# Designing a nanobody against a Leptospiraceae acylphosphatase

The target, an acylphosphatase from Leptospiraceae: MDSASPQISSLRIVVHGRVQGVGFRQFTAGKARQYRIRGQVRNMPDGTVECIALADEATMKRFLADLQKGPLFSRVDRVITEKIQATEVPDFRIVY

The starting nanobody, numbered sequentially rather than by an antibody scheme: EVQLVESGGGLVQAGGSLRLSCVASGIDDNLDFAAWYRQPPGNERDWVATIIDDGINYADSVKGRFTVSRDNAKNTLYLQMNSLEPEDTATYYCWDILKVIWGQGTLVTVSS

All structures and outcomes here are computed predictions, not laboratory measurements.

## The CDRs, against helix and strand

What happens with Phe33→Thr, Thr50→Val and Lys99→Thr in the nanobody? Phe33 rests on the target's helical Lys61, Leu64 and Ala65, and Thr50 grazes target Arg78. Lys99 forms a salt bridge with target Glu57 and a backbone hydrogen bond to target Lys83.

The predicted effect is strongly negative, with no reliable binding pose. Losing the aromatic ring or the charge could each be responsible.

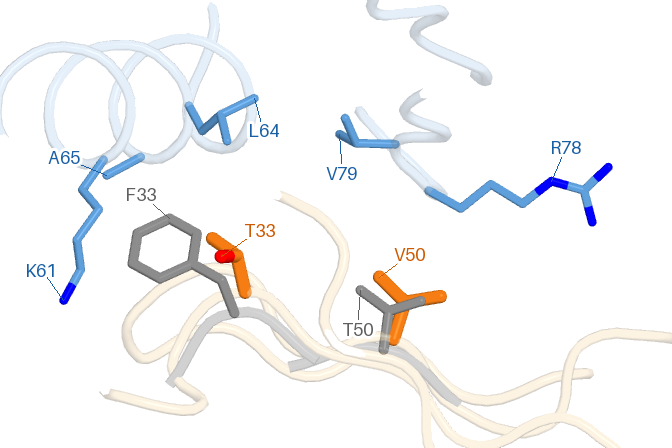
Phe33→Thr and Thr50→Val, overlaid on the earlier pose near target Lys61, Leu64 and Arg78, with old side chains gray, new ones orange and target residues blue. Here and below, any dashes link polar atoms that lie close in one sampled model; the text counts only contacts that most of the models share.

How does Val100→Ile fare, where CDR3 lies against the target's strand residues Thr81 and Lys83?

It is expected to reduce affinity. Isoleucine keeps those contacts and reaches target Leu11, while the binder's Ile52 gains target Leu64 and its Phe33 loses target Ala65. The extra bulk may nudge the nanobody into a poorer fit.

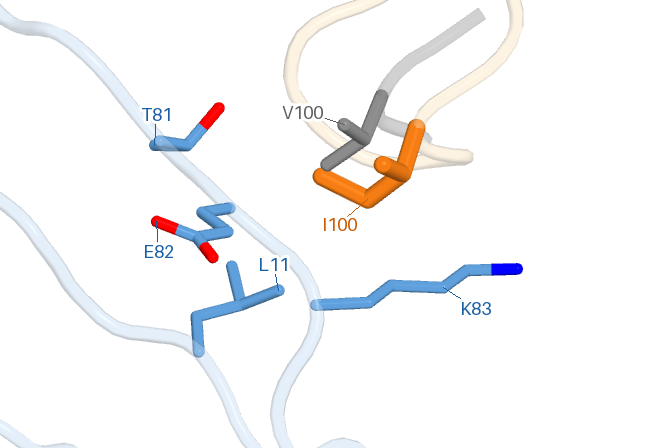
Val100→Ile beside target Leu11, Thr81 and Lys83.

What about Ile52→Gln, Asn57→Gly and Lys99→Leu? Ile52 sits against target Gln68 and Val79, the binder's Asn57 skims target Gln68, Val76 and Asp77, and Lys99 pairs with target Glu57.

This candidate is expected to reduce affinity sharply, and its placement is uncertain. It gives up both a hydrophobic side chain and a salt bridge, and either loss might matter.

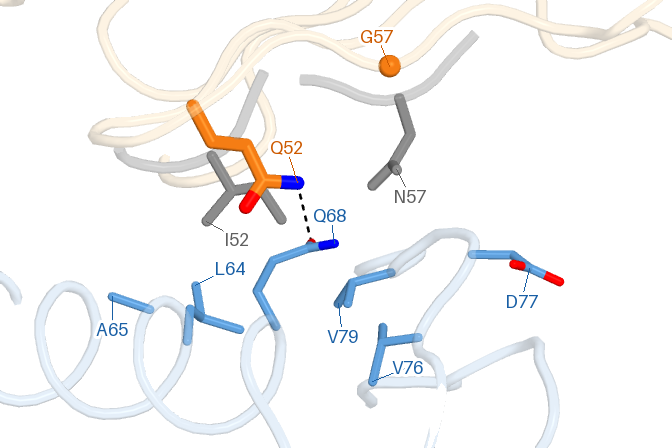
Ile52→Gln and Asn57→Gly near target Gln68, Val76, Asp77 and Val79.

What follows from Phe33→Ala, Lys99→Leu and Val100→Leu? The original residues touch the target's helix around Leu64, its Glu57, and its Thr81 and Lys83, respectively.

The predicted effect is again very negative, and no convincing complex emerges. Alanine probably leaves the helix uncovered and leucine cannot pair with glutamate, but the contributions cannot be separated.

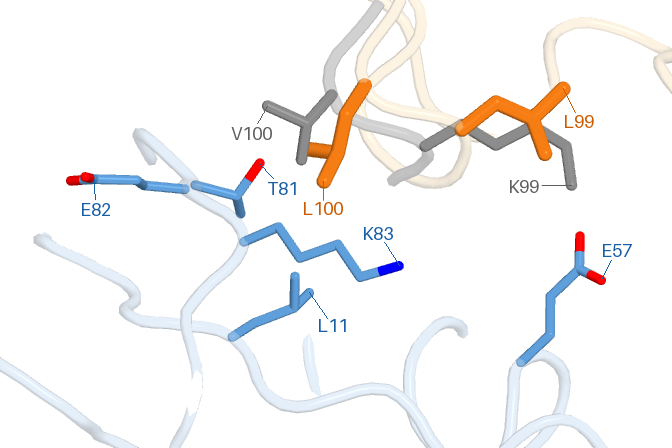
Val100→Leu and Lys99→Leu near target Glu57, Thr81 and Lys83.

What does Leu98→Asp do alone, at a position nestled against target Glu57, Met60 and Lys61?

It is expected to reduce affinity greatly, leaving no dependable pose. Although target Lys61 offers a positive charge, this spot seems to need hydrocarbon: aspartate would be costly to bury against methionine and could repel the glutamate.

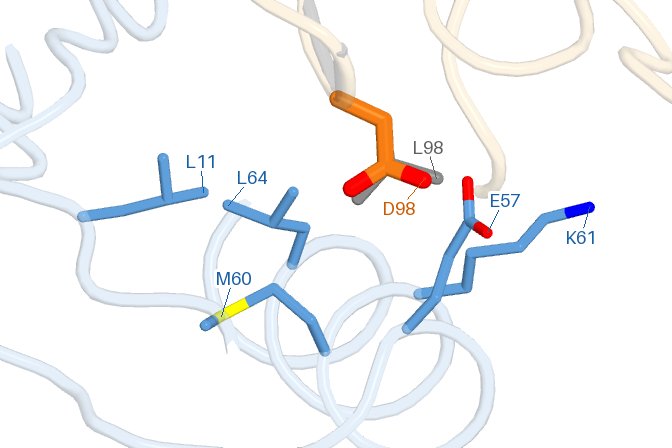
Leu98→Asp, overlaid on the earlier pose near target Glu57, Met60 and Lys61.

How do Phe33→Tyr, Ile52→Ser and Asp53→Gly work together? Phe33 covers the target's helix, Ile52 meets target Gln68 and Val79, and Asp53 only brushes target Ala65.

Their predicted effect is heavily negative, with no trustworthy docking. Tyrosine retains the ring, so suspicion falls more on CDR2, where serine offers little hydrophobic surface and glycine may loosen the loop.

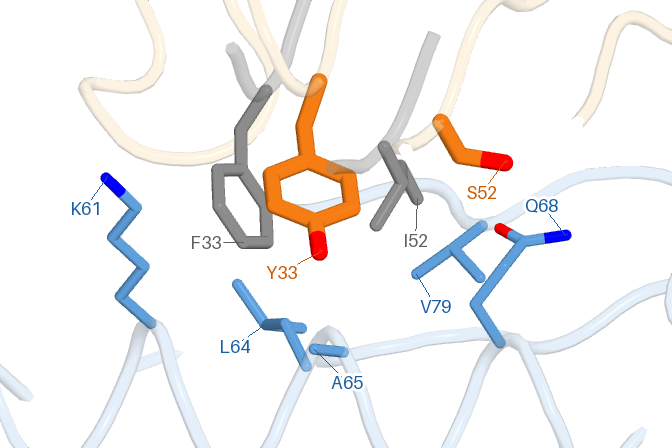
Phe33→Tyr and Ile52→Ser near target Leu64, Ala65, Gln68 and Val79.

And Asp53→Leu, Leu98→Phe and Lys99→Gly? Asp53 is at the fringe near target Ala65, Leu98 lies on target Glu57, Met60 and Lys61, and Lys99 supplies the salt bridge to that glutamate.

A steep reduction in affinity is expected, and the nanobody finds no clear position. The ring might crowd the helix, while glycine removes the charge and makes CDR3 more flexible.

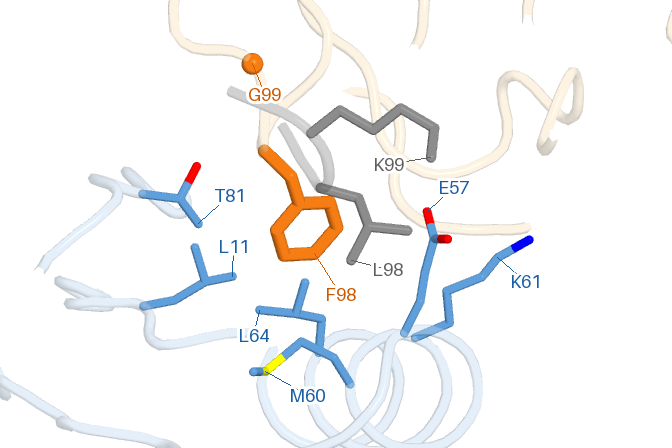
Leu98→Phe and Lys99→Gly, overlaid on the earlier pose near target Glu57, Met60 and Lys61.

What comes of Phe33→His, Ile52→Phe and Lys99→Glu? These replace the residues facing target Leu64, Val79 and Glu57, respectively.

The predicted effect is strongly negative, without a credible pose, so the starting sequence remains the best design so far. Putting a negative charge opposite target Glu57 is a plausible cause, though both other mutations alter packing too.

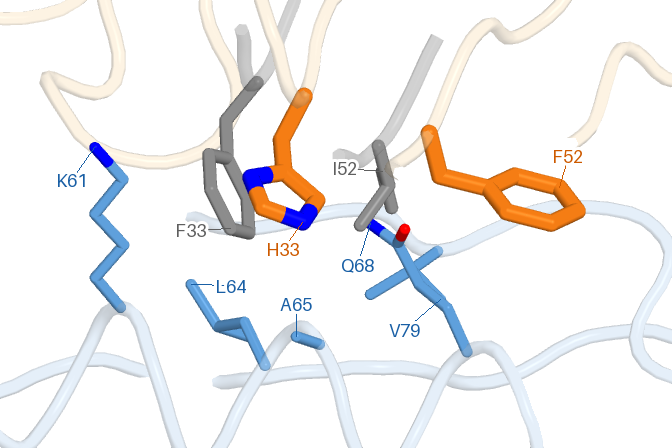
Phe33→His and Ile52→Phe near target Lys61, Leu64, Gln68 and Val79.

## CDR3 between Thr81 and Met60 of the target

What do Asp54→Glu and Ile97→Leu bring? Asp54 has no consistent partner on the target, while Ile97 touches target Thr81 and hydrogen-bonds to it through the backbone.

The predicted effect is positive, and both mutations are carried forward. Leu97 keeps its hold on Thr81 and adds target Val79. The binder's Asn57 gains a hydrogen bond to target Gln68, its Leu98 trades target Glu57 for Leu64, and its Val100 leaves target Thr81. Since Glu54 makes no lasting contact, leucine's fit against the strand is the likelier explanation, though it is not tested alone.

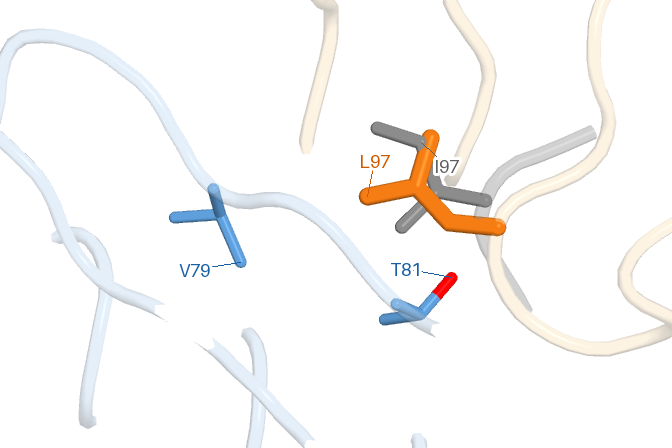
Ile97→Leu beside target Val79 and Thr81.

How does the new best design so far take Leu98→Trp, with that leucine now against target Met60, Lys61 and Leu64?

The mutation is expected to reduce affinity drastically, and no reliable pose remains. Being hydrophobic is apparently not enough here; the broad indole is probably too large for the space.

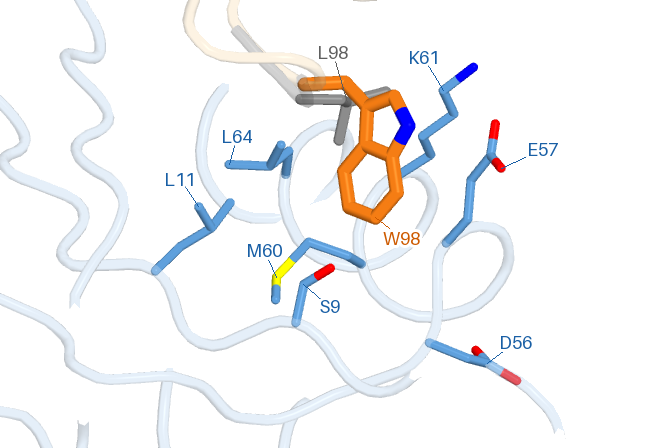
Leu98→Trp near target Met60, Lys61 and Leu64.

## CDR1 and CDR2 along the helix

What results from Phe33→Leu and Asp53→Asn? Phe33 spans target Lys61, Leu64 and Ala65, and Asp53 lightly touches Ala65.

The predicted effect is negative. Leu33 misses Ala65, and Asn53 only grazes the helix. Despite new contacts elsewhere, the binder's Asn57 loses target Gln68 and Asp77, and its Leu97 loses side-chain contact with target Thr81. Leucine may support this arrangement less well than a flat ring.

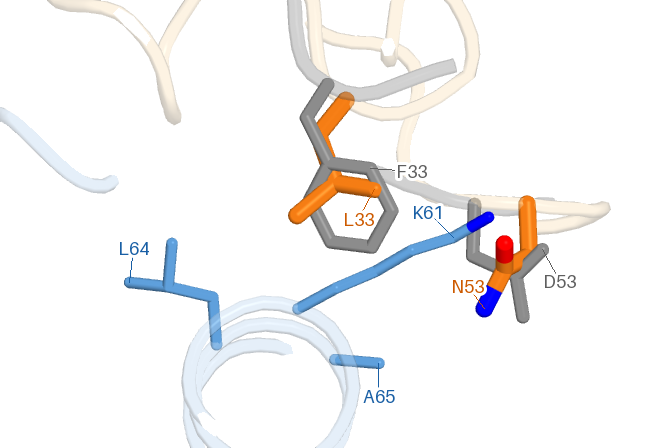
Phe33→Leu and Asp53→Asn beside target Lys61, Leu64 and Ala65.

What if Phe33→Leu comes with Asp28→Thr and Asp53→Pro? Alongside Phe33's hold on the helix, the aspartates make glancing contact with target Glu57 and Ala65, respectively.

This combination is expected to reduce affinity. Leu33 keeps the ring's partners this time, but Thr28 and Pro53 make no stable contact. The binder's Glu54 gains a salt bridge to target Lys69, while its Ile52 loses target Val79 and its Asn57 again loses Gln68 and Asp77. CDR2 seems to have shifted, and the new charge pair does not appear to compensate.

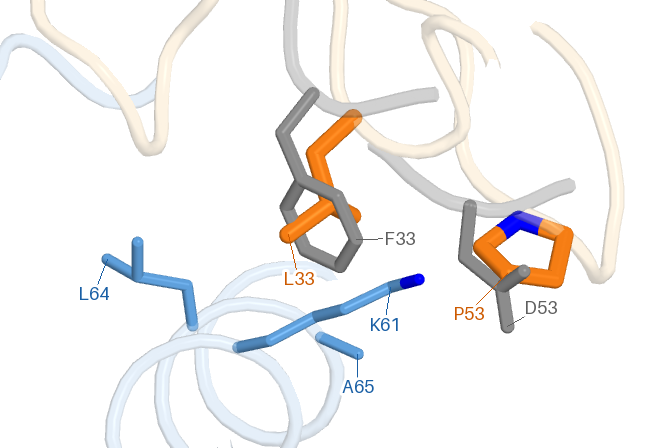
Phe33→Leu and Asp53→Pro beside target Lys61, Leu64 and Ala65.

How about Asp28→Gly, Ile52→Arg and Asp53→Ser? Both aspartates are peripheral, whereas Ile52 now touches target Leu64, Gln68 and Val79.

The predicted effect is negative. Arg52 stays against Gln68 and hydrogen-bonds to the backbone of target Val76, but leaves Leu64 and Val79. Gly28 and Ser53 have no regular partners, and the binder's Asn57 swaps its Gln68 bond for one to the backbone of target Asp77. The polar contacts may be poor payment for lost hydrophobic packing.

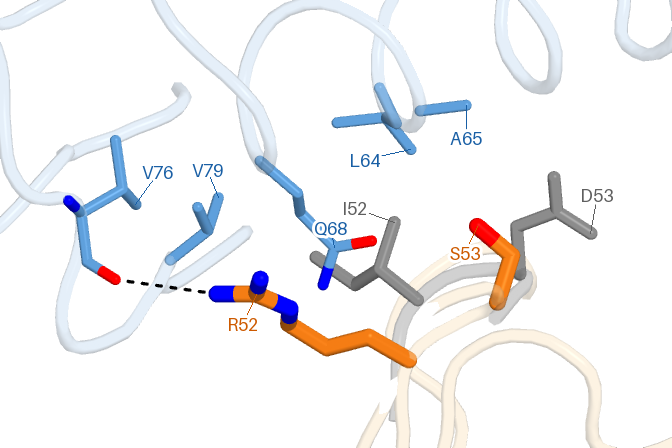
Ile52→Arg and Asp53→Ser near target Leu64, Gln68, Val76 and Val79.

What do Asp32→Gln and Phe33→Asp do in CDR1? Asp32 forms a salt bridge with target Lys61, next to Phe33's patch on the helix.

They are expected to reduce affinity severely, with no well-defined complex. Moving the negative charge along by one position would put it against target Leu64 and Ala65, a nonpolar surface that probably suits it poorly.

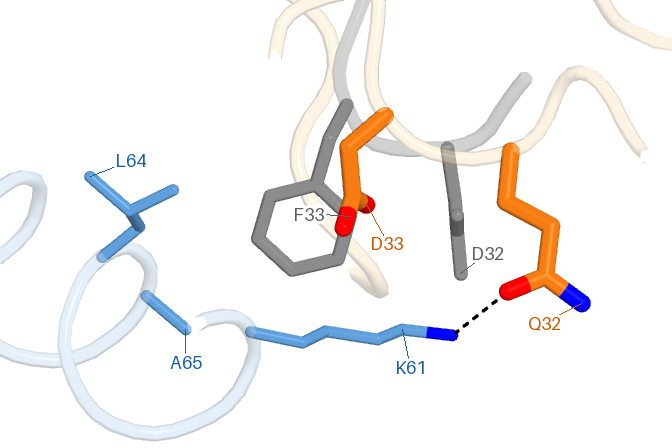
Phe33→Asp and Asp32→Gln near target Lys61, Leu64 and Ala65.

What is the effect of Asn57→Leu alone? This binder asparagine hydrogen-bonds to target Gln68 and the backbone of target Val76, and leans on target Asp77.

The predicted effect is negative. Leucine touches the same residues but cannot form those side-chain hydrogen bonds, which likely explains the cost. The binder's Gly55 picks up a backbone bond to Gln68, while its Leu98 slips off target Leu64.

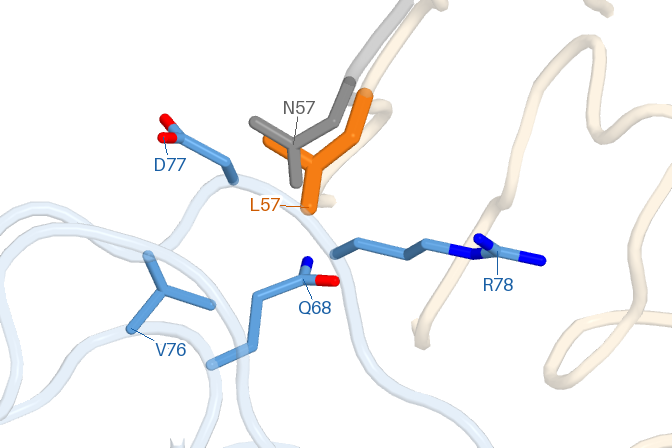
Asn57→Leu beside target Gln68, Val76 and Asp77.

What if Asp32→Gln is paired with Phe33→Tyr, again replacing the salt bridge to target Lys61 and the ring on the helix?

The predicted effect is roughly neutral, and the mutations are not kept. Gln32 has no steady partner, but Tyr33 lies on target Lys61 and Leu64 and hydrogen-bonds to the backbone of Lys61. As in the previous candidate, the binder's Gly55 takes over bonding to target Gln68 from Asn57. The two candidates carrying Gln32 differ only at position 33, so tyrosine is predicted to serve far better there than aspartate.

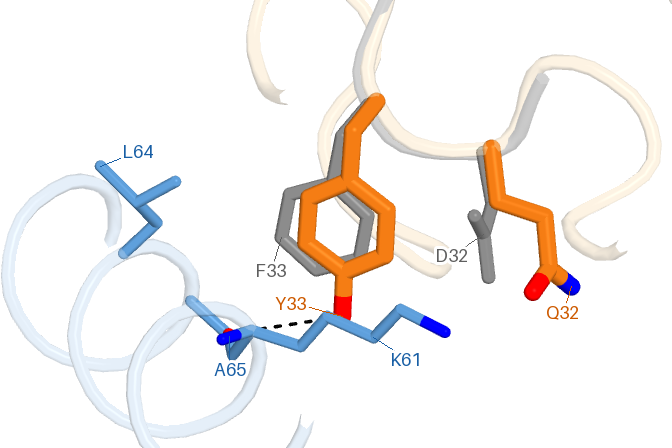
Phe33→Tyr and Asp32→Gln beside target Lys61, Leu64 and Ala65.

## CDR3 and the rim of the interface

What does Leu98→Ile do, changing only the branching of the side chain against target Met60, Lys61 and Leu64?

It is expected to enhance affinity greatly, and this becomes the best design so far. Ile98 keeps those partners and adds target Glu57, although the binder's Asp32 loses its salt bridge. Branching nearer the backbone may fit the helix more snugly or steady the loop; the contacts alone hardly explain so large a gain.

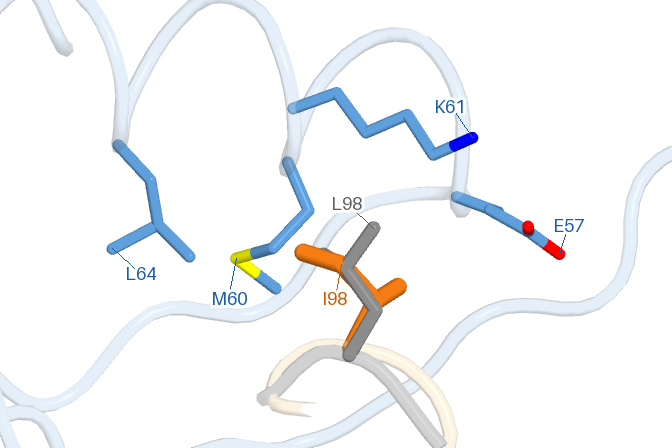
Leu98→Ile beside target Glu57, Met60, Lys61 and Leu64.

How do Asn30→Asp, Gly55→Lys and Val100→Ala fare? Asn30 has no consistent target contact, Gly55 skims target Gln68, and Val100 now sits on target Glu82 and Lys83.

The predicted effect is positive, and all three are carried forward. Asp30 still has no partner, Lys55 lies against Gln68, and Ala100 keeps only Lys83. The binder's Asp32 regains its salt bridge, its Trp95 hydrogen-bonds to target Thr81 and its Leu97 reaches target Leu64, though its Tyr37 loses a bond to target Arg78. A smaller residue at 100 may let CDR3 settle, consistent with the cost of isoleucine there, but no single mutation can take the credit.

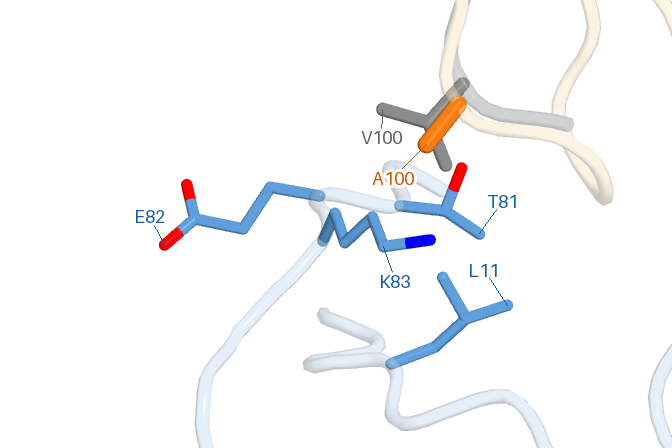
Val100→Ala near target Thr81, Glu82 and Lys83.

What about Asp32→Leu with Ile98→Tyr? Asp32 pairs with target Lys61, and Ile98 contacts target Glu57, Met60, Lys61 and Leu64.

The predicted effect is strongly negative. Leu32 makes no lasting contact. Tyr98 stretches to target Ser9 and Asp56, hydrogen-bonding to Ser9 and the backbone of target Glu57, but gives up Leu64. The binder's Phe33, Trp95 and Leu97 lose contacts too. The ring probably displaces its neighbors, in line with the other aromatics tried here, though the lost salt bridge may contribute.

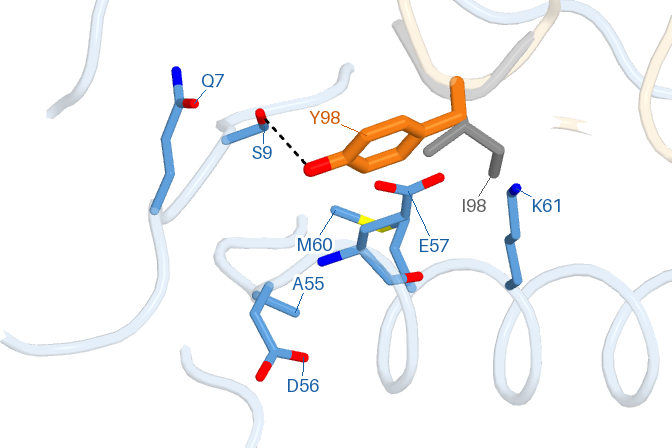
Ile98→Tyr near target Ser9, Asp56, Glu57, Met60 and Lys61.

## What this target wants from a binder

The best design overall carries Asn30→Asp, Asp54→Glu, Gly55→Lys, Ile97→Leu, Leu98→Ile and Val100→Ala. Its interface is modelled with confidence, and it is expected to enhance affinity greatly over the start.

Its sequence: EVQLVESGGGLVQAGGSLRLSCVASGIDDDLDFAAWYRQPPGNERDWVATIIDEKINYADSVKGRFTVSRDNAKNTLYLQMNSLEPEDTATYYCWDLIKAIWGQGTLVTVSS

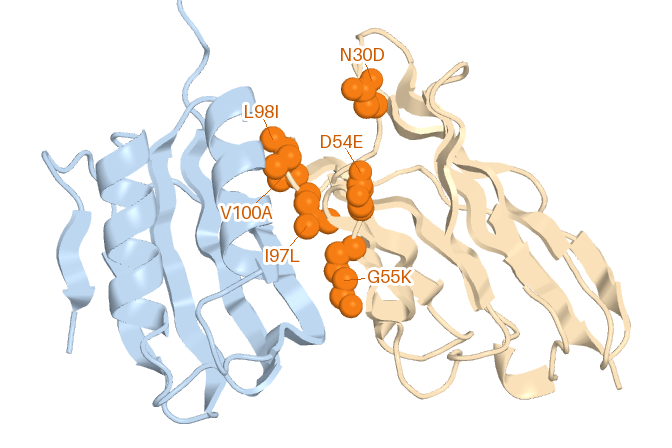
The whole final complex, with the target pale blue, the binder pale orange and side chains that differ from the start as orange spheres.

The predictions favor a hydrophobic center that closely fits the target's helix from Glu57 to Ala65. Binder position 98 gives the clearest lesson: isoleucine does best, leucine is tolerated, and every candidate with aspartate or an aromatic there fares far worse. Position 33 suits phenylalanine or tyrosine. On less direct evidence, the predictions also favor isoleucine at 52 against target Val79, leucine at 97 with its backbone bonded to target Thr81, and a small residue at 100. The framework's Trp47 rests on target Arg78 at both start and finish, but is never varied.

Around that center, the predictions favor polar partners. The binder's Asn57 does better than leucine beside target Gln68. Its Lys99, paired with target Glu57, looks worth keeping: every candidate replacing it fares far worse, though always with other mutations. The salt bridge from binder Asp32 to target Lys61 appears more negotiable.

The changes to avoid, by these predictions, are acidic residues on the hydrophobic patch, extra bulk at 98 or 100, and new peripheral contacts bought at the cost of central packing.